Fitting a nanobody to the helical face of FlbT

How does a binder cover a greasy patch that has charges around its edge? That is the problem posed by this mostly helical site on the flagellar biosynthesis repressor FlbT from Methylobacteriaceae. Its isoleucine and methionine side chains favor burial, while the neighboring glutamates and lysine need water or a polar partner.

The target sequence: MSKSNHTKAFIRKGEVFFLNGALIRAHDSVNVEIMISDTFLLPSQIVSEDTAVSHLKKAYYFIQQMLIEPGFRNQWQNRLDDSLTSLPTETKNIIQEAVKANELQKLLSMIRHETKVDARPLN

The starting binder, a 117-residue nanobody: EVQLVESGGGLVQPGGSLTLSCAASGFTFSNHIMAWYRQAPGKKRELVAYISNSGDINYMKSVKGRFTISRDNAKNSVYLQMNSLRAEDTAVYYCAAFRLSSERAYWGQGTLVTVSS

Structure prediction before any mutation:
Amino acid sequence: MSKSNHTKAFIRKGEVFFLNGALIRAHDSVNVEIMISDTFLLPSQIVSEDTAVSHLKKAYYFIQQMLIEPGFRNQWQNRLDDSLTSLPTETKNIIQEAVKANELQKLLSMIRHETKVDARPLN
Amino acid sequence: EVQLVESGGGLVQPGGSLTLSCAASGFTFSNHIMAWYRQAPGKKRELVAYISNSGDINYMKSVKGRFTISRDNAKNSVYLQMNSLRAEDTAVYYCAAFRLSSERAYWGQGTLVTVSS
Repeated sequence: MSKSNHTKAFIRKGEVFFLNGALIRAHDSVNVEIMISDTFLLPSQIVSEDTAVSHLKKAYYFIQQMLIEPGFRNQWQNRLDDSLTSLPTETKNIIQEAVKANELQKLLSMIRHETKVDARPLN
Repeated sequence: EVQLVESGGGLVQPGGSLTLSCAASGFTFSNHIMAWYRQAPGKKRELVAYISNSGDINYMKSVKGRFTISRDNAKNSVYLQMNSLRAEDTAVYYCAAFRLSSERAYWGQGTLVTVSS
């Protein structure tokens, strides 16, 4: 479902972001305005597997990969299911219901709000 | 001390409506996900609906379109408006509060909803 975003962001040289099915690397720093998109993830909202150290951050990474790579949804679902066994029941319920409802971007946003996912490099 | 106190349960005929309320104290309400669970006799407790601290809402499939969850952070309260009630909605309804990162949820004592002719 499409959203009107009007999100302004500064993308640093070498950073990666996701926009409407494309994963994009900036080879130079650039200011962007995302006026309308279905989905996007800014560089600070993308988590790499090797930095996802907590069970909740691992779940975030697998949900993120479902969004980025929908053709591999089953594989990412299996990984997610494994990570959920280590989470409290209430958290697992929330994540499972949101994944069933295919509300992946909303779920990522909820997790970021809780865990304060910080992928921005230190200056 | 953390407290969650549910109210508004009762006996109602099929097709009727009820509003459940949950008043919270003893924690920072605005930082927590609030949820309603229910447990029917002989069944496991199941998630009915949740509302996040940022206002994101979700419902279990069987209640979507009939139930509405809302919160009032100024009153430290969460609500469940239940419309078009069915016999299958008969259960003890529990208010829960938690953060996705927390090890434990806070739970209320429950309020009984009975849908019967």

Every structure and binding outcome here is predicted, and none is measured. Numbering runs sequentially along each chain, without an antibody scheme.

At the start, the nanobody covers the target's I94 and M110 with two of its binding loops, CDR2 and CDR3, while its framework meets the target's E90, N93 and E97. A script makes each candidate by mutating the baseline, the best design so far.

Problem: Following A105->S in CDR3, how does the binder compare with the baseline?

Solution: It is predicted to bind comparably. Serine adds a hydroxyl to a small side chain and rests against the target's E90 just as alanine does. The starting design remains the baseline.

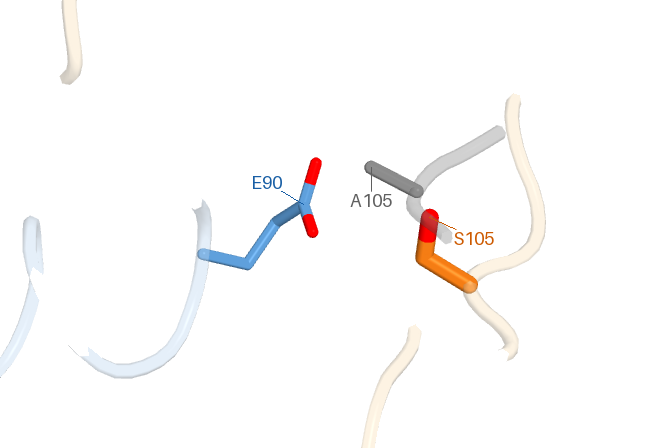
A105->S beside target E90, with the old side chain gray, the new one orange and target residues blue. Each close-up shows one of several predicted models, with close polar atoms joined by dashes; the text goes by what most predictions agree on, which may be fewer bonds.

Problem: Does combining Y50->V in CDR2 with F98->P and R99->Y in CDR3 reduce binding?

Solution: Yes, predicted binding falls sharply. In the baseline, the binder's Y50 and F98 both lie against target I94, and R99 forms a salt bridge with target E114. The mutations remove those two aromatic rings and the positive charge. The candidate cannot be placed reliably on FlbT, so its new contacts are unknown, and it is dropped.

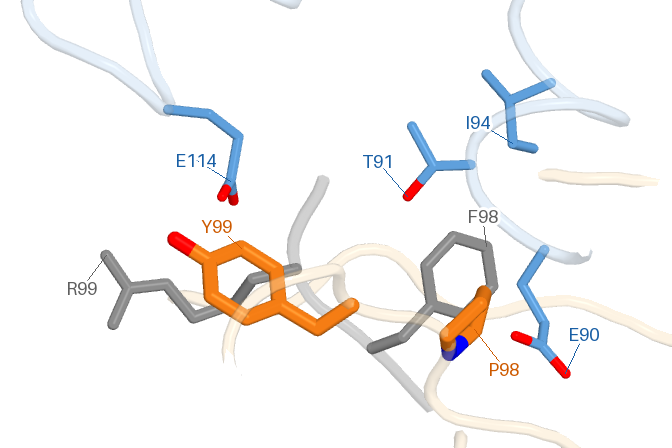
R99->Y and F98->P laid onto the baseline's pose, with target E90, T91, I94 and E114.

Problem: What is the expected affinity change for R99->N, L100->Y and S101->D, all in CDR3?

Solution: A large decrease, so the baseline stands. The binder's L100 normally nestles among target T91, I94, M110, I111 and E114. Tyrosine may be too bulky there, while the other mutations make the loop more negative beside target E114. Both explanations are inferences, since no dependable model of this complex emerges.

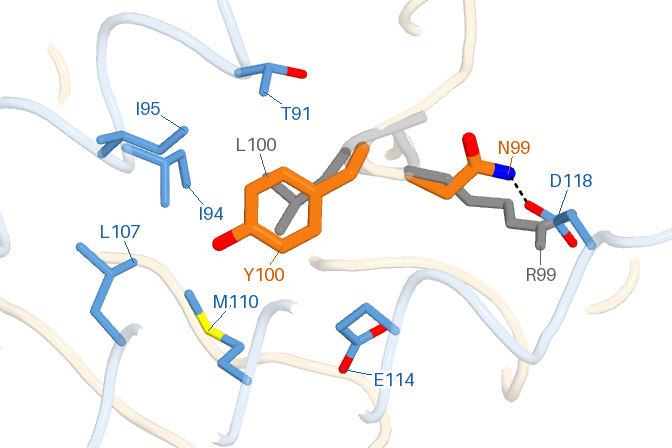
L100->Y and R99->N among target residues including T91, I94, M110 and E114.

Problem: Should we worry that I33->V in CDR1, D56->E in CDR2 and A105->S in CDR3 might wreck binding?

Solution: No, they are predicted to enhance it greatly, and all three enter the baseline. The binder's D56 touches target K106 and M110. Glutamate, one carbon longer, keeps both and reaches target S109 with a hydrogen bond. V33, like the isoleucine before it, only grazes target I94 and M110, and S105 eases away from target E90.

Elsewhere, the binder's Y37 switches its hydrogen bond from target N93 to E90, and the binder's E103 meets target P88, while R99 and L100 lose some packing. Glutamate's reach is a plausible source of the gain, but this candidate does not isolate it.

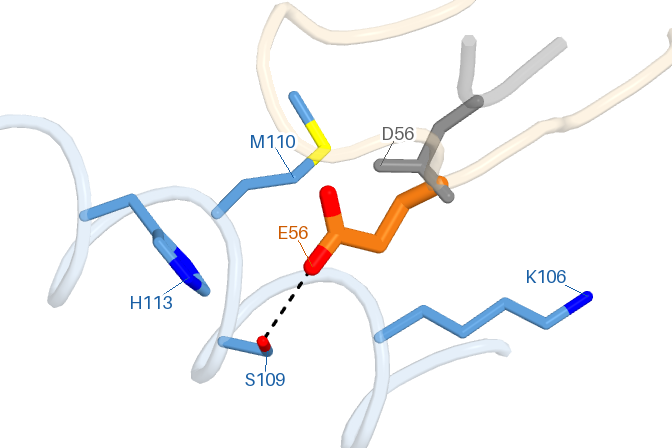
D56->E with target K106, S109, M110 and H113.

Problem: In the model, do the CDR2 mutations N53->P, S54->G and G55->D tighten or loosen the complex?

Solution: They tighten it, and the candidate becomes the baseline. Contact with target H113 passes from the binder's S54 to the new P53, and R99 regains its packing against target E114. Neither G54 nor D55 holds a lasting contact. A rigid proline beside a flexible glycine may suit this turn, though their contributions cannot be separated.

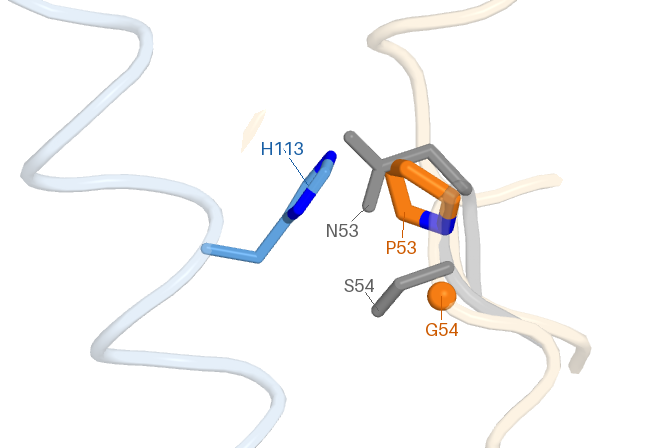
S54->G and N53->P beside target H113.

Problem: We need a binder at least as good as the baseline. Does a candidate with P53->N, G54->P and S101->D clear that bar?

Solution: No, its predicted binding falls far short, and it is set aside. CDR2 still reaches target H113, through an N53 backbone hydrogen bond and P54 packing. In CDR3, however, S101's hydrogen bonds to target E114 disappear, and the aspartate merely brushes target P88 and T91. The binder also loses R99's salt bridge and N58's hydrogen bond to the backbone of target E97. Repulsion between the new aspartate and E114 may contribute.

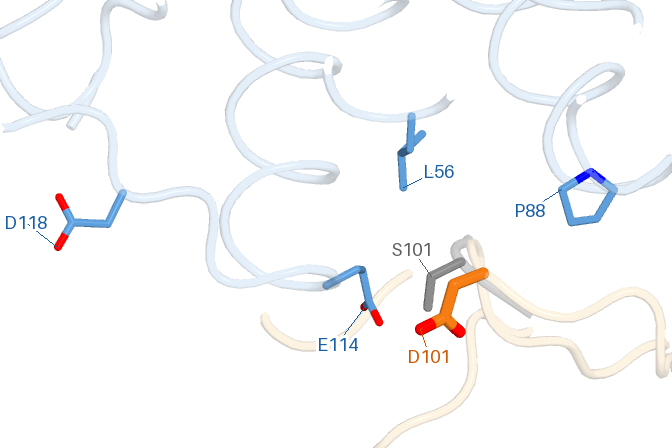
S101->D with target L56, P88, E114 and D118.

Problem: After E103->D in the binder's CDR3, how does binding compare with the baseline?

Solution: It is about the same in the prediction, and the mutation is not kept. The shorter side chain retains its charge but nearly loses touch with target P88, suggesting that this contact matters little.

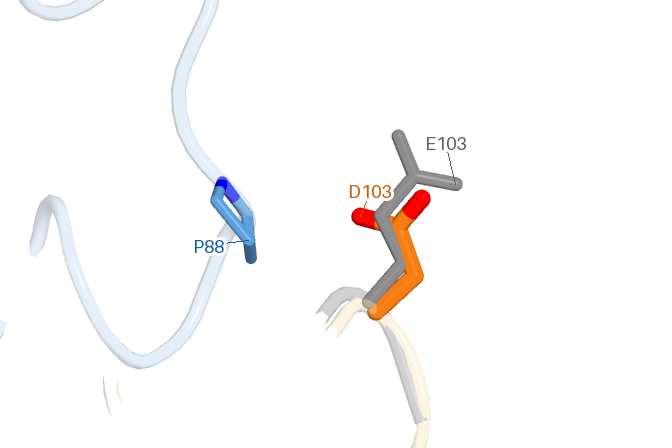
The binder's E103->D beside target P88.

Problem: Do S52->R in CDR2 and F98->D and L100->F in CDR3 weaken binding?

Solution: Yes, by a wide predicted margin, so the baseline stays. The small S52 sits against target M110, where arginine may not fit. Aspartate puts an acid where F98 covers target E90 and I94, and phenylalanine enlarges the closely surrounded L100. Any of these could hurt, but the modelled arrangement is too uncertain to say which does.

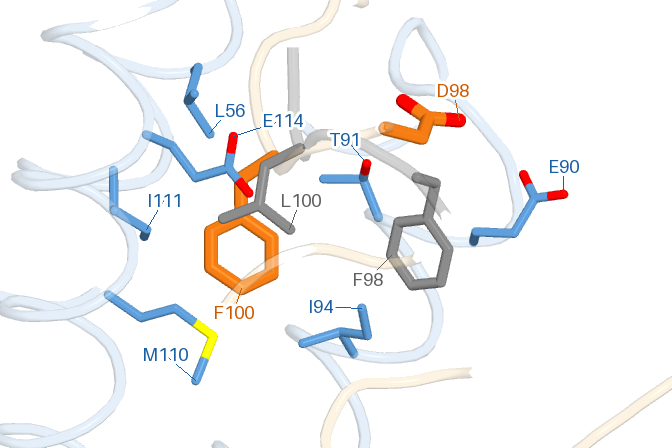
L100->F and F98->D among target residues including E90, I94, M110 and E114.

Problem: What affinity change should we expect from L100->F, S101->N and S102->G in CDR3?

Solution: A steep predicted drop, and the candidate is discarded. It replaces both the leucine lying against target M110 and I111 and the serine bonded to target E114, along with S102, which only skims target P88. Larger side chains and a floppier backbone might unseat the loop, although there is no trustworthy bound structure to check.

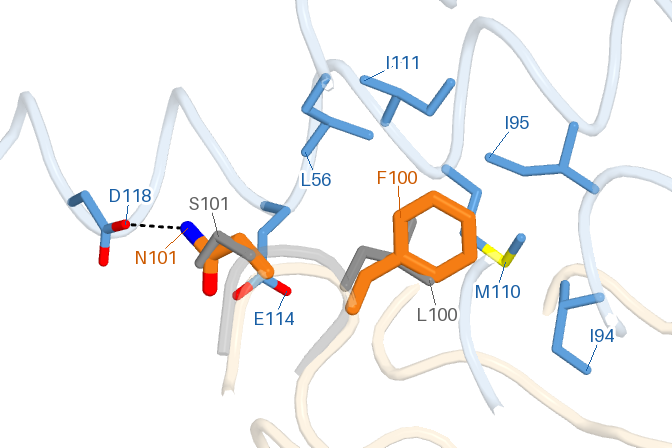
L100->F and S101->N near target residues including I94, M110, I111 and E114.

Problem: Is there reason to fear for binding with S52->D and E56->D in CDR2 plus R99->S in CDR3?

Solution: Yes, binding is predicted to worsen greatly, and none is retained. The mutations put a charge where S52 meets target M110, shorten the side chain that reaches target S109, and remove the arginine paired with target E114. Each is a plausible cost, but the prediction leaves the new contacts unresolved.

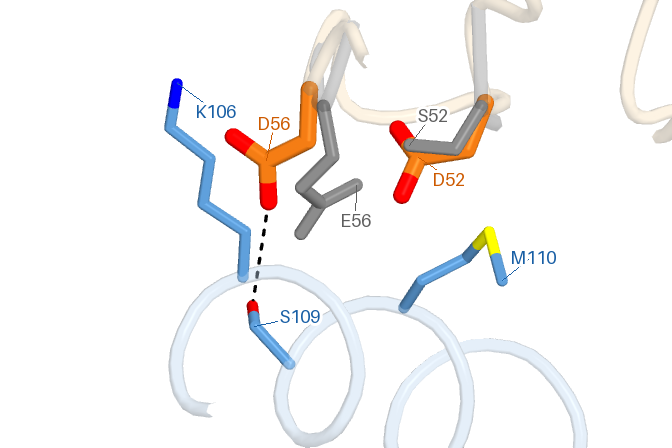
E56->D and S52->D with target K106, S109 and M110.

Problem: Do D55->R, E56->Y and N58->R in CDR2 tighten or loosen the computed complex?

Solution: They loosen it, leaving the baseline in place. Binder position 55 still has no stable partner. Y56 keeps target K106 and M110 but loses S109, and R58 trades the hydrogen bond to target E97's backbone for a salt bridge with the target's E103. The framework's L47 and W107 lose their packing against target E97 and E90, respectively. A new salt bridge evidently does not guarantee a better interface.

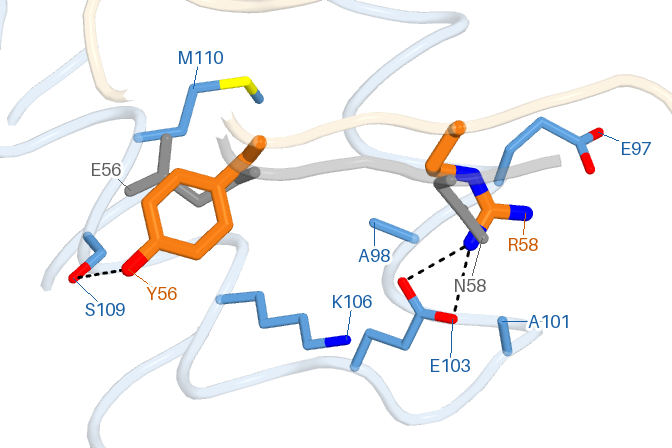
E56->Y and N58->R with target residues including E97, E103, K106 and S109.

Problem: Does a candidate with F98->R, R99->Y and E103->M in CDR3 at least match the baseline?

Solution: No, it is predicted to bind far worse and goes no further. Arginine might seem a good partner for target E90, but it replaces a ring that also covers target I94. Tyrosine cannot reproduce R99's salt bridge, and methionine alters the contact with target P88. With no convincing placement of the binder, the cause stays open.

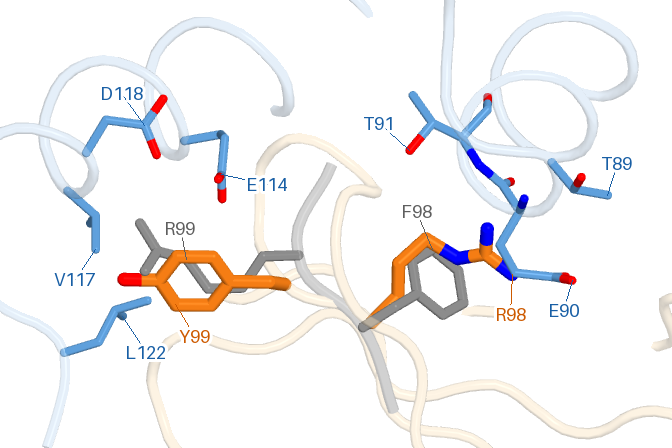
F98->R and R99->Y laid onto the baseline's pose, near target residues including E90, T91 and E114.

Problem: Following Y50->V alone, how does the binder compare with the baseline?

Solution: It binds worse in the model, so tyrosine stays. This CDR2 ring spans target I94 and M110, whereas valine reaches only I94. Being hydrophobic appears insufficient here without the size to bridge both residues.

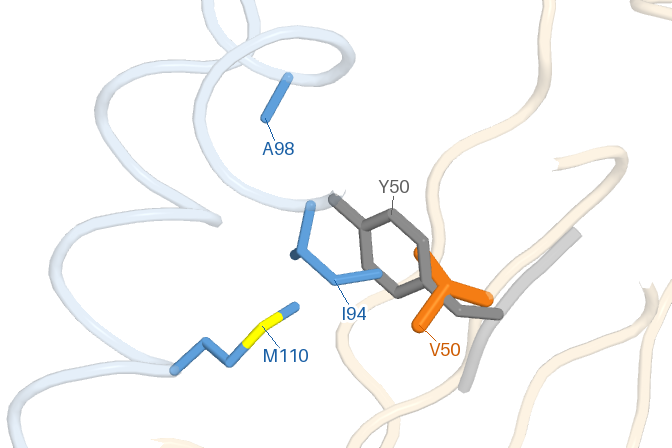
Y50->V with target I94, A98 and M110.

Problem: Does L100->I in CDR3 reduce binding?

Solution: Yes, the predicted reduction is large, and leucine is retained. Isoleucine has the same atoms but branches closer to the backbone. It keeps the backbone hydrogen bond to target T91 and picks up target L56 and I94, yet loses I111. Next door, R99's packing and S101's backbone hydrogen bond to target E114 both vanish. The altered shape seems to disturb how the surrounding loop sits.

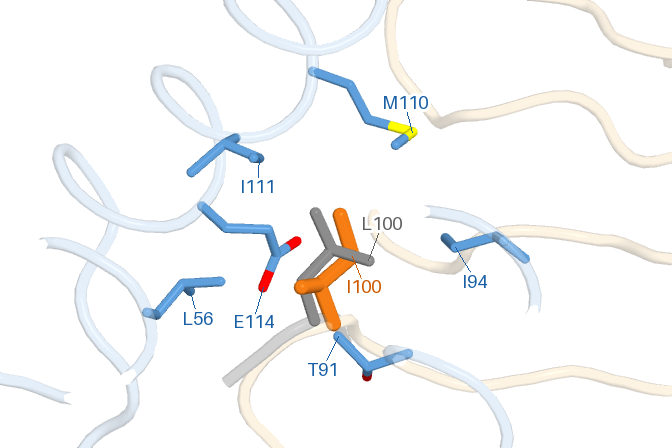
L100->I among target L56, T91, I94, M110, I111 and E114.

Problem: What is the expected affinity change for E56->Y by itself in CDR2?

Solution: None to speak of, so glutamate stays. Tyrosine gives up the hydrogen bond to target S109 but lies along K106, S109, M110 and H113. The binder gains a backbone hydrogen bond from I57 to target K106 and some packing, while losing R99's salt bridge and N58's hydrogen bond. These changes may cancel, which suggests that the earlier loss with Y56 depends on the accompanying arginines.

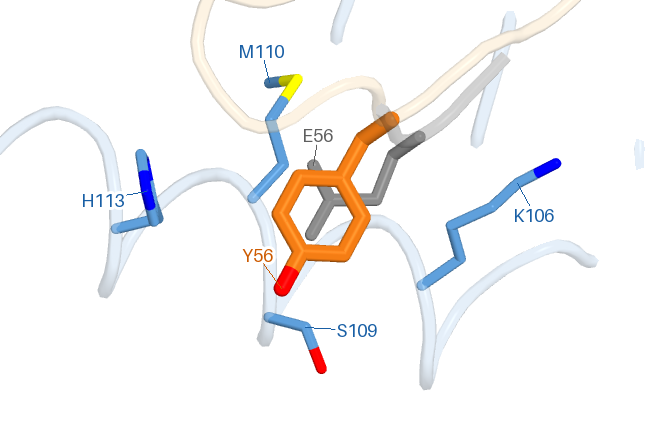
E56->Y with target K106, S109, M110 and H113.

Problem: Should we worry that S52->G in CDR2 might wreck binding?

Solution: No, it is predicted to improve binding, and it joins the baseline. Without the serine side chain, position 52 hardly contacts target M110. However, the binder's V33 now settles against that methionine, E56 hydrogen bonds to its backbone, and Y37 regains its bond to target N93. Removing a side chain may let the neighbors fit more closely.

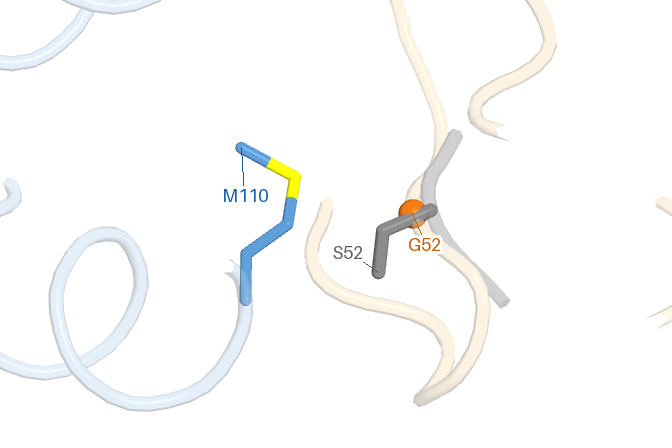
S52->G beside target M110.

That candidate is the best overall, with a confidently modelled interface and far better predicted binding than the start. It carries I33->V, S52->G, N53->P, S54->G, G55->D, D56->E and A105->S.

Its sequence: EVQLVESGGGLVQPGGSLTLSCAASGFTFSNHVMAWYRQAPGKKRELVAYIGPGDEINYMKSVKGRFTISRDNAKNSVYLQMNSLRAEDTAVYYCAAFRLSSERSYWGQGTLVTVSS

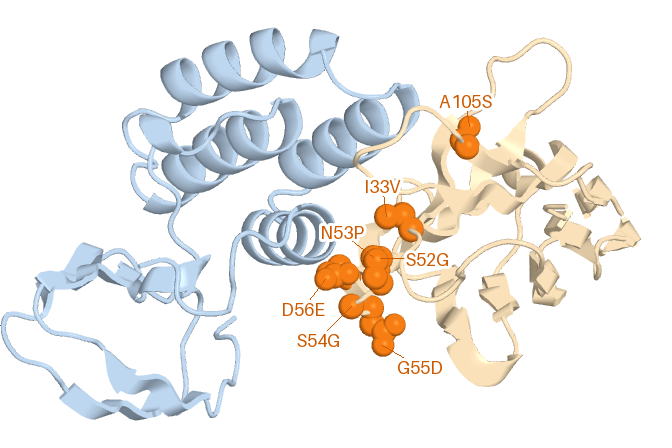
The whole final complex, with the target pale blue, the binder pale orange and side chains that differ from the start as orange spheres.

So what does FlbT want from a binder? The predictions favor closely fitted cover for its hydrophobic patch. The clearest cases, each tested alone, are leucine at binder position 100, reaching target M110 and I111, and a large aromatic at 50, spanning target I94 and M110. They also favor keeping F98 over target E90 and I94, with a positive R99 and a small, hydrogen-bonding S101 facing target E114, though that evidence comes from combined mutations.

Around this core, the models prefer glycine at binder position 52 and the proline-glycine-aspartate turn beside target H113. Position 56 accepts glutamate or tyrosine, both long enough to reach target S109. The binder's Y37, L47, N58 and W107 hold the target's E90, N93 and E97 edge, while binder positions 103 and 105 tolerate conservative changes. The predictions argue against shrinking Y50, reshaping L100 even subtly, or making CDR3 more negative where it faces the target's E114.